# Mutations in a nanobody against an ABM domain-containing protein

The target is an ABM domain-containing protein from Alphaproteobacteria.

Target sequence: MSLSVFATIHPKPDCFDEARDAILGILDDTRAEAGCQHFTLHRNADSGTLHLTEIWDDQAAFDAHHAQAYTRAVFERYEHLLAAPVKLTFMHPLA

Starting nanobody (numbered sequentially, as is the target): EVQVVESGGGLVQPGGSLRLSCAASGFSFSKGKQNMAWYRQAPGNQHERVAIILAFNLTDYRDSVKGRFTISRDNAKNTGYLQMNSLKSEDTAVYYCATIEVDEGVKGKAYYYWGQGTQVTVSS

Modelled complex:
Amino acid sequence: MSLSVFATIHPKPDCFDEARDAILGILDDTRAEAGCQHFTLHRNADSGTLHLTEIWDDQAAFDAHHAQAYTRAVFERYEHLLAAPVKLTFMHPLA
Amino acid sequence: EVQVVESGGGLVQPGGSLRLSCAASGFSFSKGKQNMAWYRQAPGNQHERVAIILAFNLTDYRDSVKGRFTISRDNAKNTGYLQMNSLKSEDTAVYYCATIEVDEGVKGKAYYYWGQGTQVTVSS
Repeated sequence: MSLSVFATIHPKPDCFDEARDAILGILDDTRAEAGCQHFTLHRNADSGTLHLTEIWDDQAAFDAHHAQAYTRAVFERYEHLLAAPVKLTFMHPLA
Repeated sequence: EVQVVESGGGLVQPGGSLRLSCAASGFSFSKGKQNMAWYRQAPGNQHERVAIILAFNLTDYRDSVKGRFTISRDNAKNTGYLQMNSLKSEDTAVYYCATIEVDEGVKGKAYYYWGQGTQVTVSS
């Protein structure tokens, strides 16, 4: 069963562009992962937050993504860019 | 060879606490900041993920353990921990630690390295 993920990213007020660009820099690599069905970055319509919508083949595909050096490098940068930890909501499709 | 060893299991009464440890050793490409997960399996059930810790304190928990269990790691020791509080009889299981390593030569591929498990029994 596929695994859907909704991520919420809270940049510090002056760090939005850098937080955005960190994810943009891994889009091609992430989308090339065999288990990645969907990976799209959004800005929240009402706030200075970023969101990812993701679909993975299964939990193992998601775990492999988070083991990649490029993904870990984003989280290393985020240590100094975010006002709050990244929040993940794991979901399964109903339709 | 990467090796993972769990410890800290035992018998406790309902409402009690245990702290599980997960020591990783051997060859690893992800030295010092390994992604780690705890799984559990009760007799007759499929294994289920209890908690995961990813880069820089990104954690997630199974709903049934949220607020009671805390995952952490000591990157200098390649050791992860699961602090289990307010234990219930339904937490009885063999608990397995897994480290998630990336293959240096294969983009998008990772391997799980599992320990042998540690028994946690919650019984009065």

All structures and binding effects described here are computed predictions, not measurements.

## 1. Valine 102 to alanine

Mutating valine 102 to alanine in the nanobody's CDR3 is predicted to strengthen binding. Both side chains rest against target Ala67 and Gln68, so a methyl group appears sufficient here. Binder Tyr112 loses its contact with target Ala60, and the contacts do not explain the gain. This design becomes the template, the best design so far, on which further mutations are made and judged.

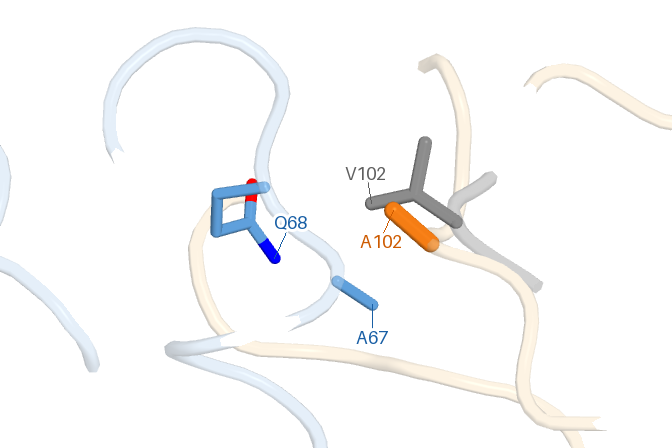
Valine 102 to alanine beside target Ala67 and Gln68, with the old side chain gray, the new one orange and target residues blue. In every panel, a dashed line is a polar contact in that particular model; some don't hold up in repeat predictions, and the text doesn't count them.

## 2. Serine 30 to histidine, alanine 110 to phenylalanine

With serine 30 to histidine in CDR1 and alanine 110 to phenylalanine in CDR3, predicted binding is far weaker. In the template, Ser30 grazes target Arg72 and Ala110 sits against target Ala64. The variant has no reliably modelled complex. A phenyl ring may not fit against the target helix, but neither mutation is isolated.

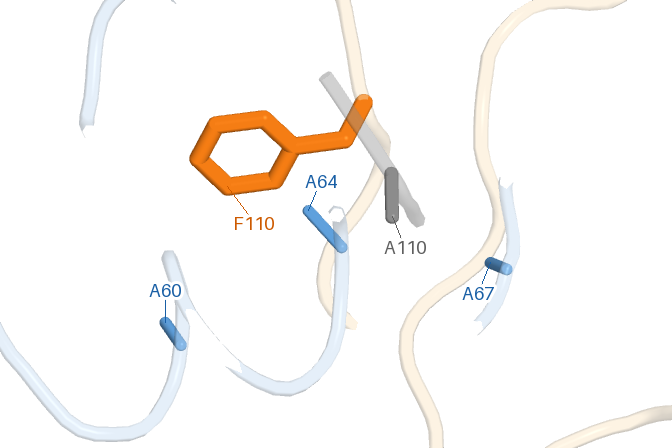
Alanine 110 to phenylalanine, with target Ala60, Ala64 and Ala67.

## 3. Asparagine 35 to aspartate

Changing asparagine 35 to aspartate in CDR1 is predicted to weaken binding. Binder Asn35 hydrogen-bonds to the target's His66 backbone and to its Arg72, whereas aspartate makes only a salt bridge to that arginine. A carboxylate cannot donate a hydrogen bond and is costly to remove from water, which may outweigh the new charge pairing.

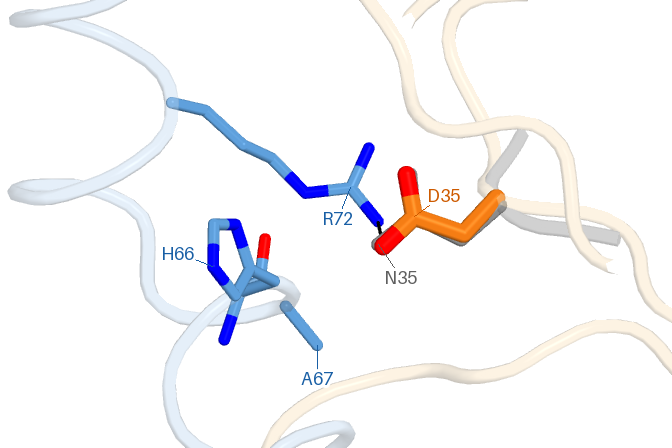
Asparagine 35 to aspartate near target His66, Ala67 and Arg72.

## 4. Lysine 33 to tyrosine, alanine 102 to glycine

Combining lysine 33 to tyrosine in CDR1 with alanine 102 to glycine in CDR3 leaves predicted binding about the same. Binder Tyr33 leans on target Arg72 in place of a backbone hydrogen bond, while Gly102 trades packing for a backbone hydrogen bond with target Ala67. Nearby contacts also shift: binder Glu101 gains a salt bridge to target Arg72, and binder Asn35 loses its bond to it. Gains and losses may cancel, and the template stays.

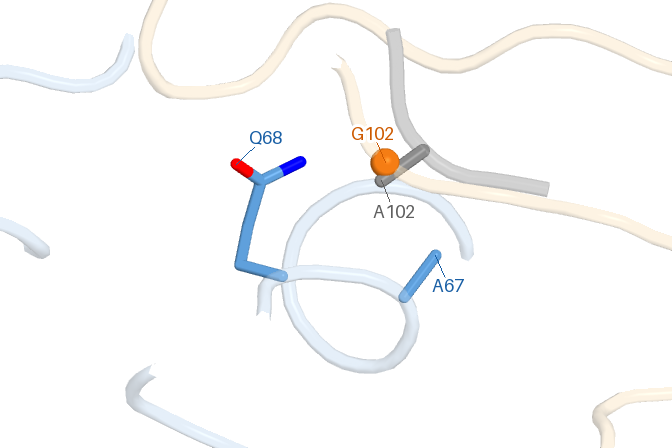
Alanine 102 to glycine beside target Ala67 and Gln68.

## 5. Leucine 54 to phenylalanine, glycine 108 to glutamine

The design carrying leucine 54 to phenylalanine in CDR2 and glycine 108 to glutamine in CDR3 is expected to be a weaker binder. Like leucine, Phe54 meets target Phe62 and His66. Binder Gly108 skims target Glu33, Ala64 and Gln68, whereas glutamine rests on target Ala34. Binder Tyr112 also shifts its packing from target Asp63 to Ala60. Added bulk at either position could disturb the fit.

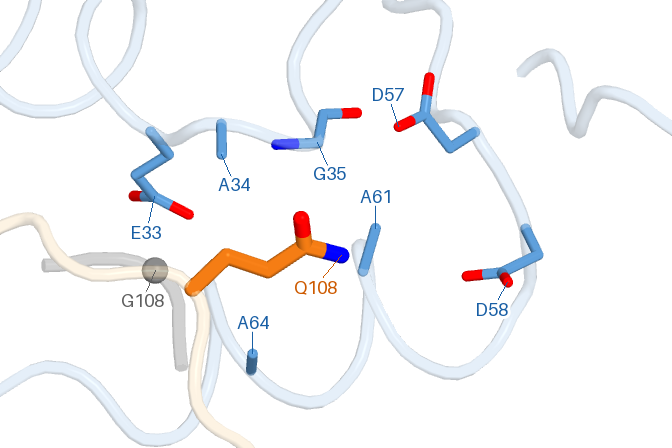
Glycine 108 to glutamine, with target residues including Glu33, Ala34 and Ala64.

## 6. Aspartate 60 to methionine

Predicted binding is weaker with aspartate 60 to methionine in the framework. Methionine keeps the contact with target Phe90 and also reaches target Phe62. However, binder Leu54 loses Phe62, and binder Ile100 and Tyr112 stop packing against target Asp63. The hydrophobic side chain may gain its contact at their expense.

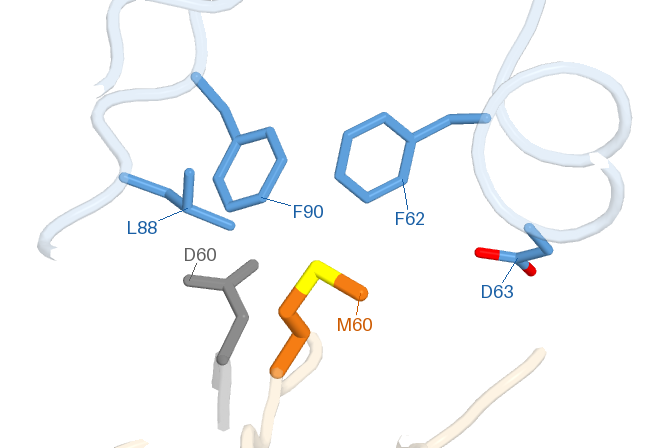
Aspartate 60 to methionine among target Phe62, Asp63, Leu88 and Phe90.

## 7. Leucine 54 to arginine

Mutating leucine 54 to arginine in CDR2 is predicted to weaken binding. Arginine retains target His66 but exchanges packing against target Phe62 for a salt bridge with target Asp63. Binder Lys33 and Asn35 lose their hydrogen bonds to the target. A long, charged side chain seems to suit this aromatic patch less well than leucine.

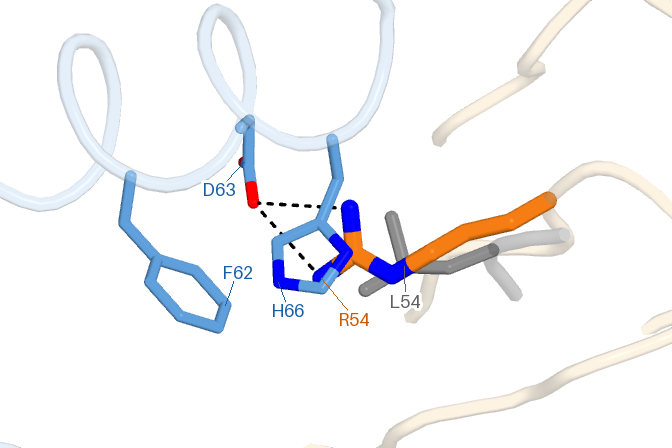
Leucine 54 to arginine near target Phe62, Asp63 and His66.

## 8. Aspartate 60 to glutamate

The framework mutation aspartate 60 to glutamate has essentially no effect on predicted binding. Both acids lie against target Phe90, suggesting room for an extra methylene group. Binder Asn35 loses its hydrogen bond to target Arg72 at no evident cost. The template keeps aspartate.

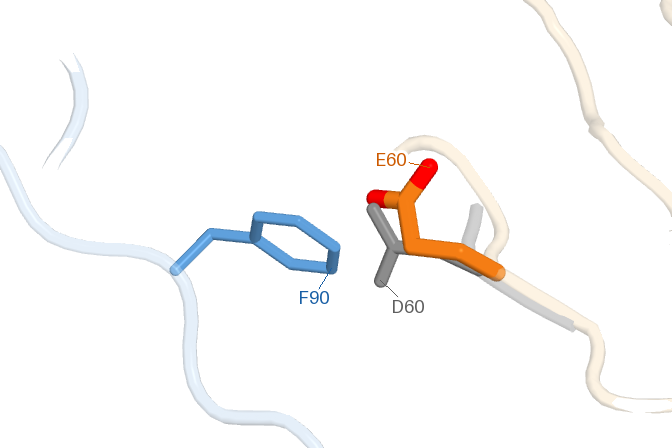
Aspartate 60 to glutamate beside target Phe90.

## 9. Isoleucine 100 to asparagine

With isoleucine 100 to asparagine in CDR3, the nanobody is expected to be a much weaker binder. The template's Ile100 presses against target Asp63, while the variant cannot be placed on the target with confidence. A smaller, polar side chain may remove packing that supports the interface or the loop's shape.

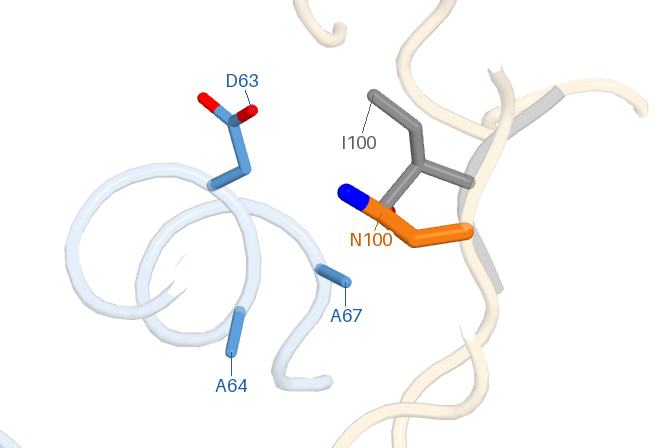
Isoleucine 100 to asparagine, with target Asp63, Ala64 and Ala67.

## 10. Leucine 58 to valine, aspartate 60 to glutamate

Predicted binding holds roughly steady with leucine 58 to valine in CDR2 and aspartate 60 to glutamate in the framework. Binder Leu58 contacts target Phe75, Val86 and Leu88. The shorter valine gives up Val86 but apparently covers enough of this hydrophobic patch, and binder Glu60 still meets target Phe90. The template is unchanged.

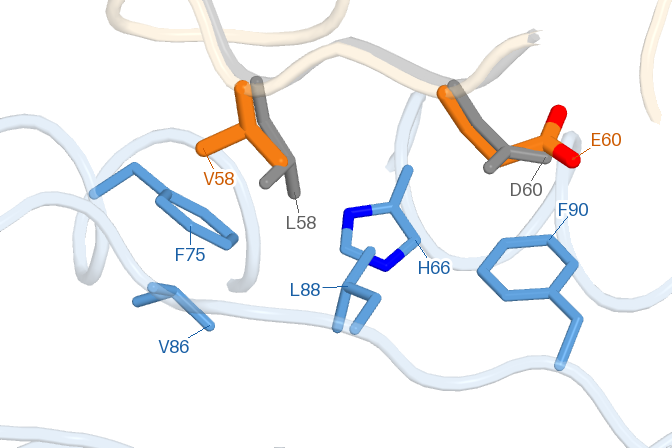
Leucine 58 to valine and aspartate 60 to glutamate, with target His66, Phe75, Val86, Leu88 and Phe90.

## 11. Leucine 58 to serine, lysine 107 to proline

Together, leucine 58 to serine in CDR2 and lysine 107 to proline in CDR3 are predicted to weaken binding. Serine replaces hydrophobic packing with a hydrogen bond to the backbone of target Val86. Binder Lys107 lies along target Asp29, Glu33 and Tyr70, forming a salt bridge with Asp29, whereas proline makes no lasting contact. Either loss could account for the result.

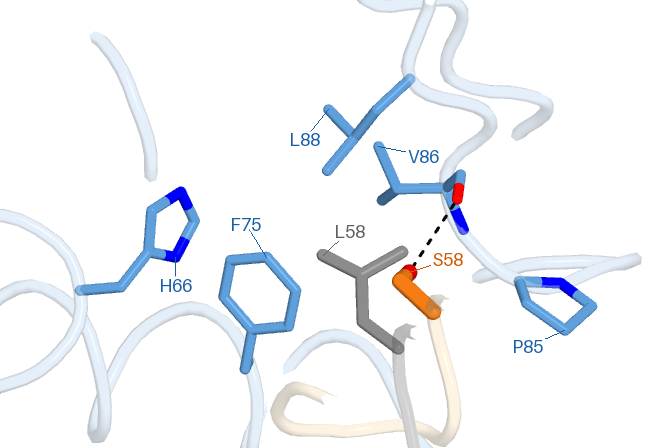
Leucine 58 to serine, with target residues including Phe75, Val86 and Leu88.

## 12. Glycine 105 to aspartate, lysine 107 to proline

Pairing glycine 105 to aspartate with lysine 107 to proline, both in CDR3, gives weaker predicted binding. Position 105 has no stable target contact in either form. Proline only brushes target Glu33 and Gln68 and cannot pair with target Asp29. Loss of the lysine, shared with design 11, is a plausible cause, although it is not tested alone.

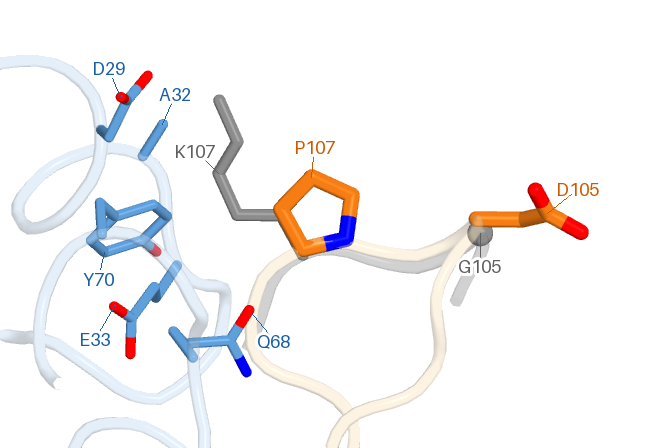
Glycine 105 to aspartate and lysine 107 to proline, with target residues including Asp29, Glu33 and Tyr70.

## 13. Tyrosine 111 to asparagine

With tyrosine 111 to asparagine in CDR3, the nanobody is expected to be a stronger binder. Neither residue consistently touches the target, and binder Lys107 loses its packing against target Asp29, so the contacts offer no explanation. An indirect effect on loop shape is possible. Asn111 joins Ala102 in the template.

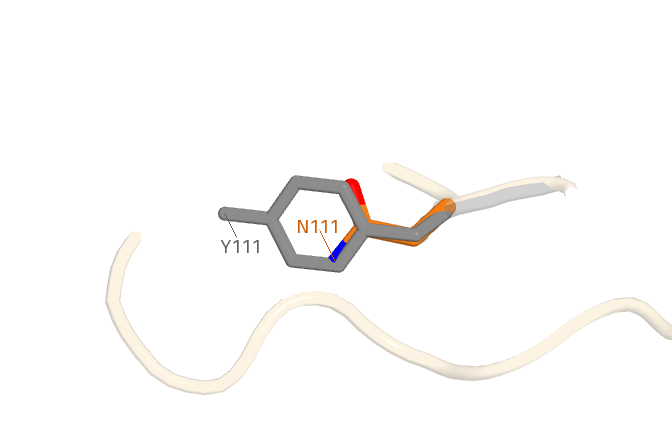
Tyrosine 111 to asparagine, with no target residue close enough to draw.

## 14. Glycine 108 to lysine, tyrosine 112 to aspartate

The CDR3 mutations glycine 108 to lysine and tyrosine 112 to aspartate are predicted to weaken binding sharply. In the template, Gly108 lies close to the target surface, and Tyr112 both packs against and hydrogen-bonds to target Asp63. No dependable binding arrangement emerges for the variant. Lysine may crowd the target, aspartate may repel its Asp63, or both.

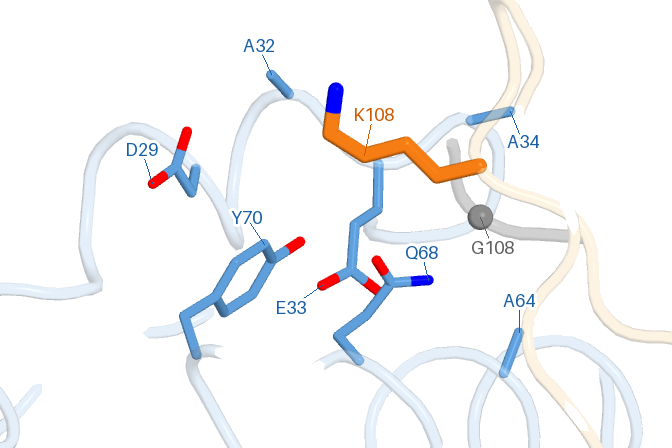
Glycine 108 to lysine, laid onto the template's pose, with target residues including Glu33, Ala34, Ala64 and Gln68.

## 15. Asparagine 57 to isoleucine

Predicted binding is weaker after mutating asparagine 57 to isoleucine in CDR2. Asparagine has no persistent target contact, and isoleucine only just reaches target Val86. Binder Arg49 gains a hydrogen bond to target Gln59. These changes leave the decline unexplained.

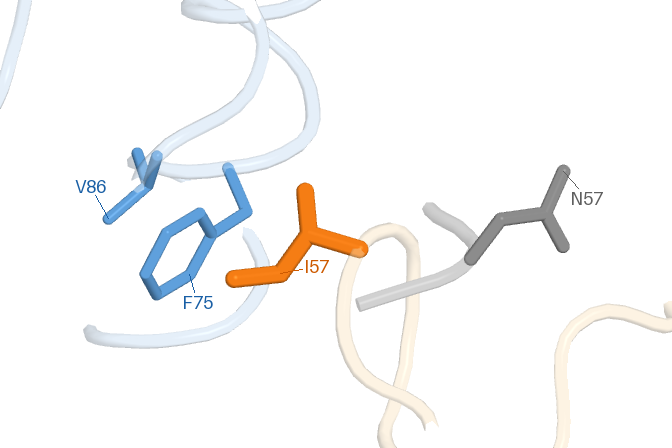
Asparagine 57 to isoleucine near target Phe75 and Val86.

## 16. Leucine 54 to threonine, alanine 110 to tyrosine

The design with leucine 54 to threonine in CDR2 and alanine 110 to tyrosine in CDR3 is expected to be a far weaker binder. Its placement on the target is too uncertain to assign contacts. Threonine may cover target Phe62 and His66 less well than leucine, and tyrosine may collide with target Ala64. The parallel with design 2 suggests, without proving, that position 110 lacks room for a ring.

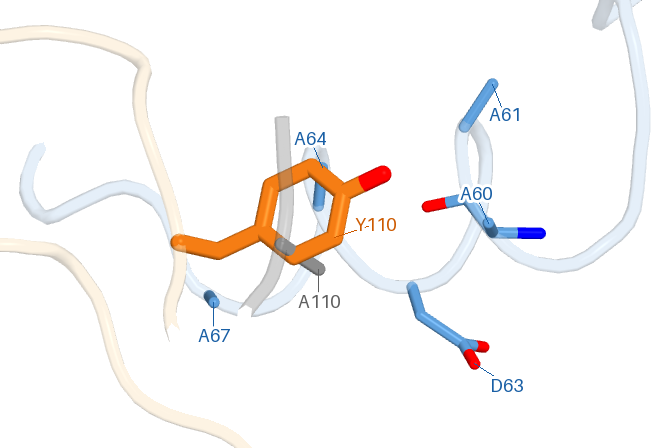
Alanine 110 to tyrosine, laid onto the template's pose, with target residues including Ala60, Ala64 and Ala67.

## 17. Asparagine 35 to leucine, aspartate 60 to glutamate

Combining asparagine 35 to leucine in CDR1 with aspartate 60 to glutamate in the framework is predicted to strengthen binding. Binder Leu35 gives up asparagine's hydrogen bonds and nestles against target Asp63, His66 and Ala67, while binder Glu60 stays on target Phe90. Binder Lys107 gains contacts with target Asp29, though binder Phe56 loses target Phe75. Because glutamate alone is neutral in design 8, leucine is the likelier cause, perhaps because nonpolar packing suits this helix face. Both mutations enter the template.

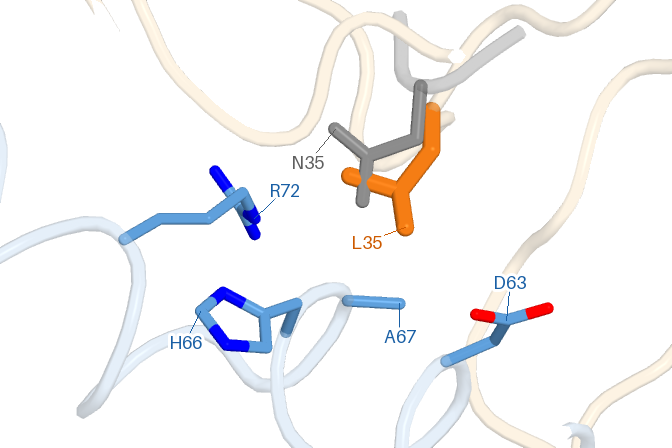
Asparagine 35 to leucine among target Asp63, His66, Ala67 and Arg72.

## Resulting design and target preferences

Design 17 is the best overall, carrying Leu35, Glu60, Ala102 and Asn111. Its predicted binding is far stronger than that of the starting nanobody, and its interface is modelled with moderate confidence.

Final sequence: EVQVVESGGGLVQPGGSLRLSCAASGFSFSKGKQLMAWYRQAPGNQHERVAIILAFNLTEYRDSVKGRFTISRDNAKNTGYLQMNSLKSEDTAVYYCATIEADEGVKGKANYYWGQGTQVTVSS

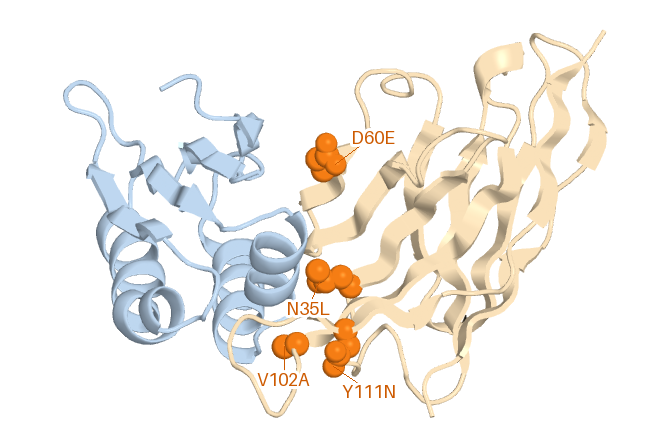
The final complex, with the target pale blue, the binder pale orange and side chains that differ from the start as orange spheres.

The predictions favor aliphatic side chains along the target surface from Phe62 to Gln68: leucine at binder positions 35 and 54, isoleucine at 100, and small residues such as alanine at 102 and 110. Leucine or valine at 58 suits the hydrophobic patch around target Phe75 and Leu88, and either acid at 60 fares better than methionine. Polar contacts complete the modelled interface, with binder Lys107 meeting target Asp29, and binder Tyr112 and the unvaried Arg49 meeting target Asp63. Away from direct contact, asparagine is preferred at 57 and 111, for unclear reasons.

The predictions disfavor aspartate at 35 and arginine at 54, despite the salt bridges they form, and strongly disfavor asparagine at 100. On the less certain evidence of paired mutations, they also argue against aromatic rings at 110, long side chains at 108, proline at 107 and aspartate at 112.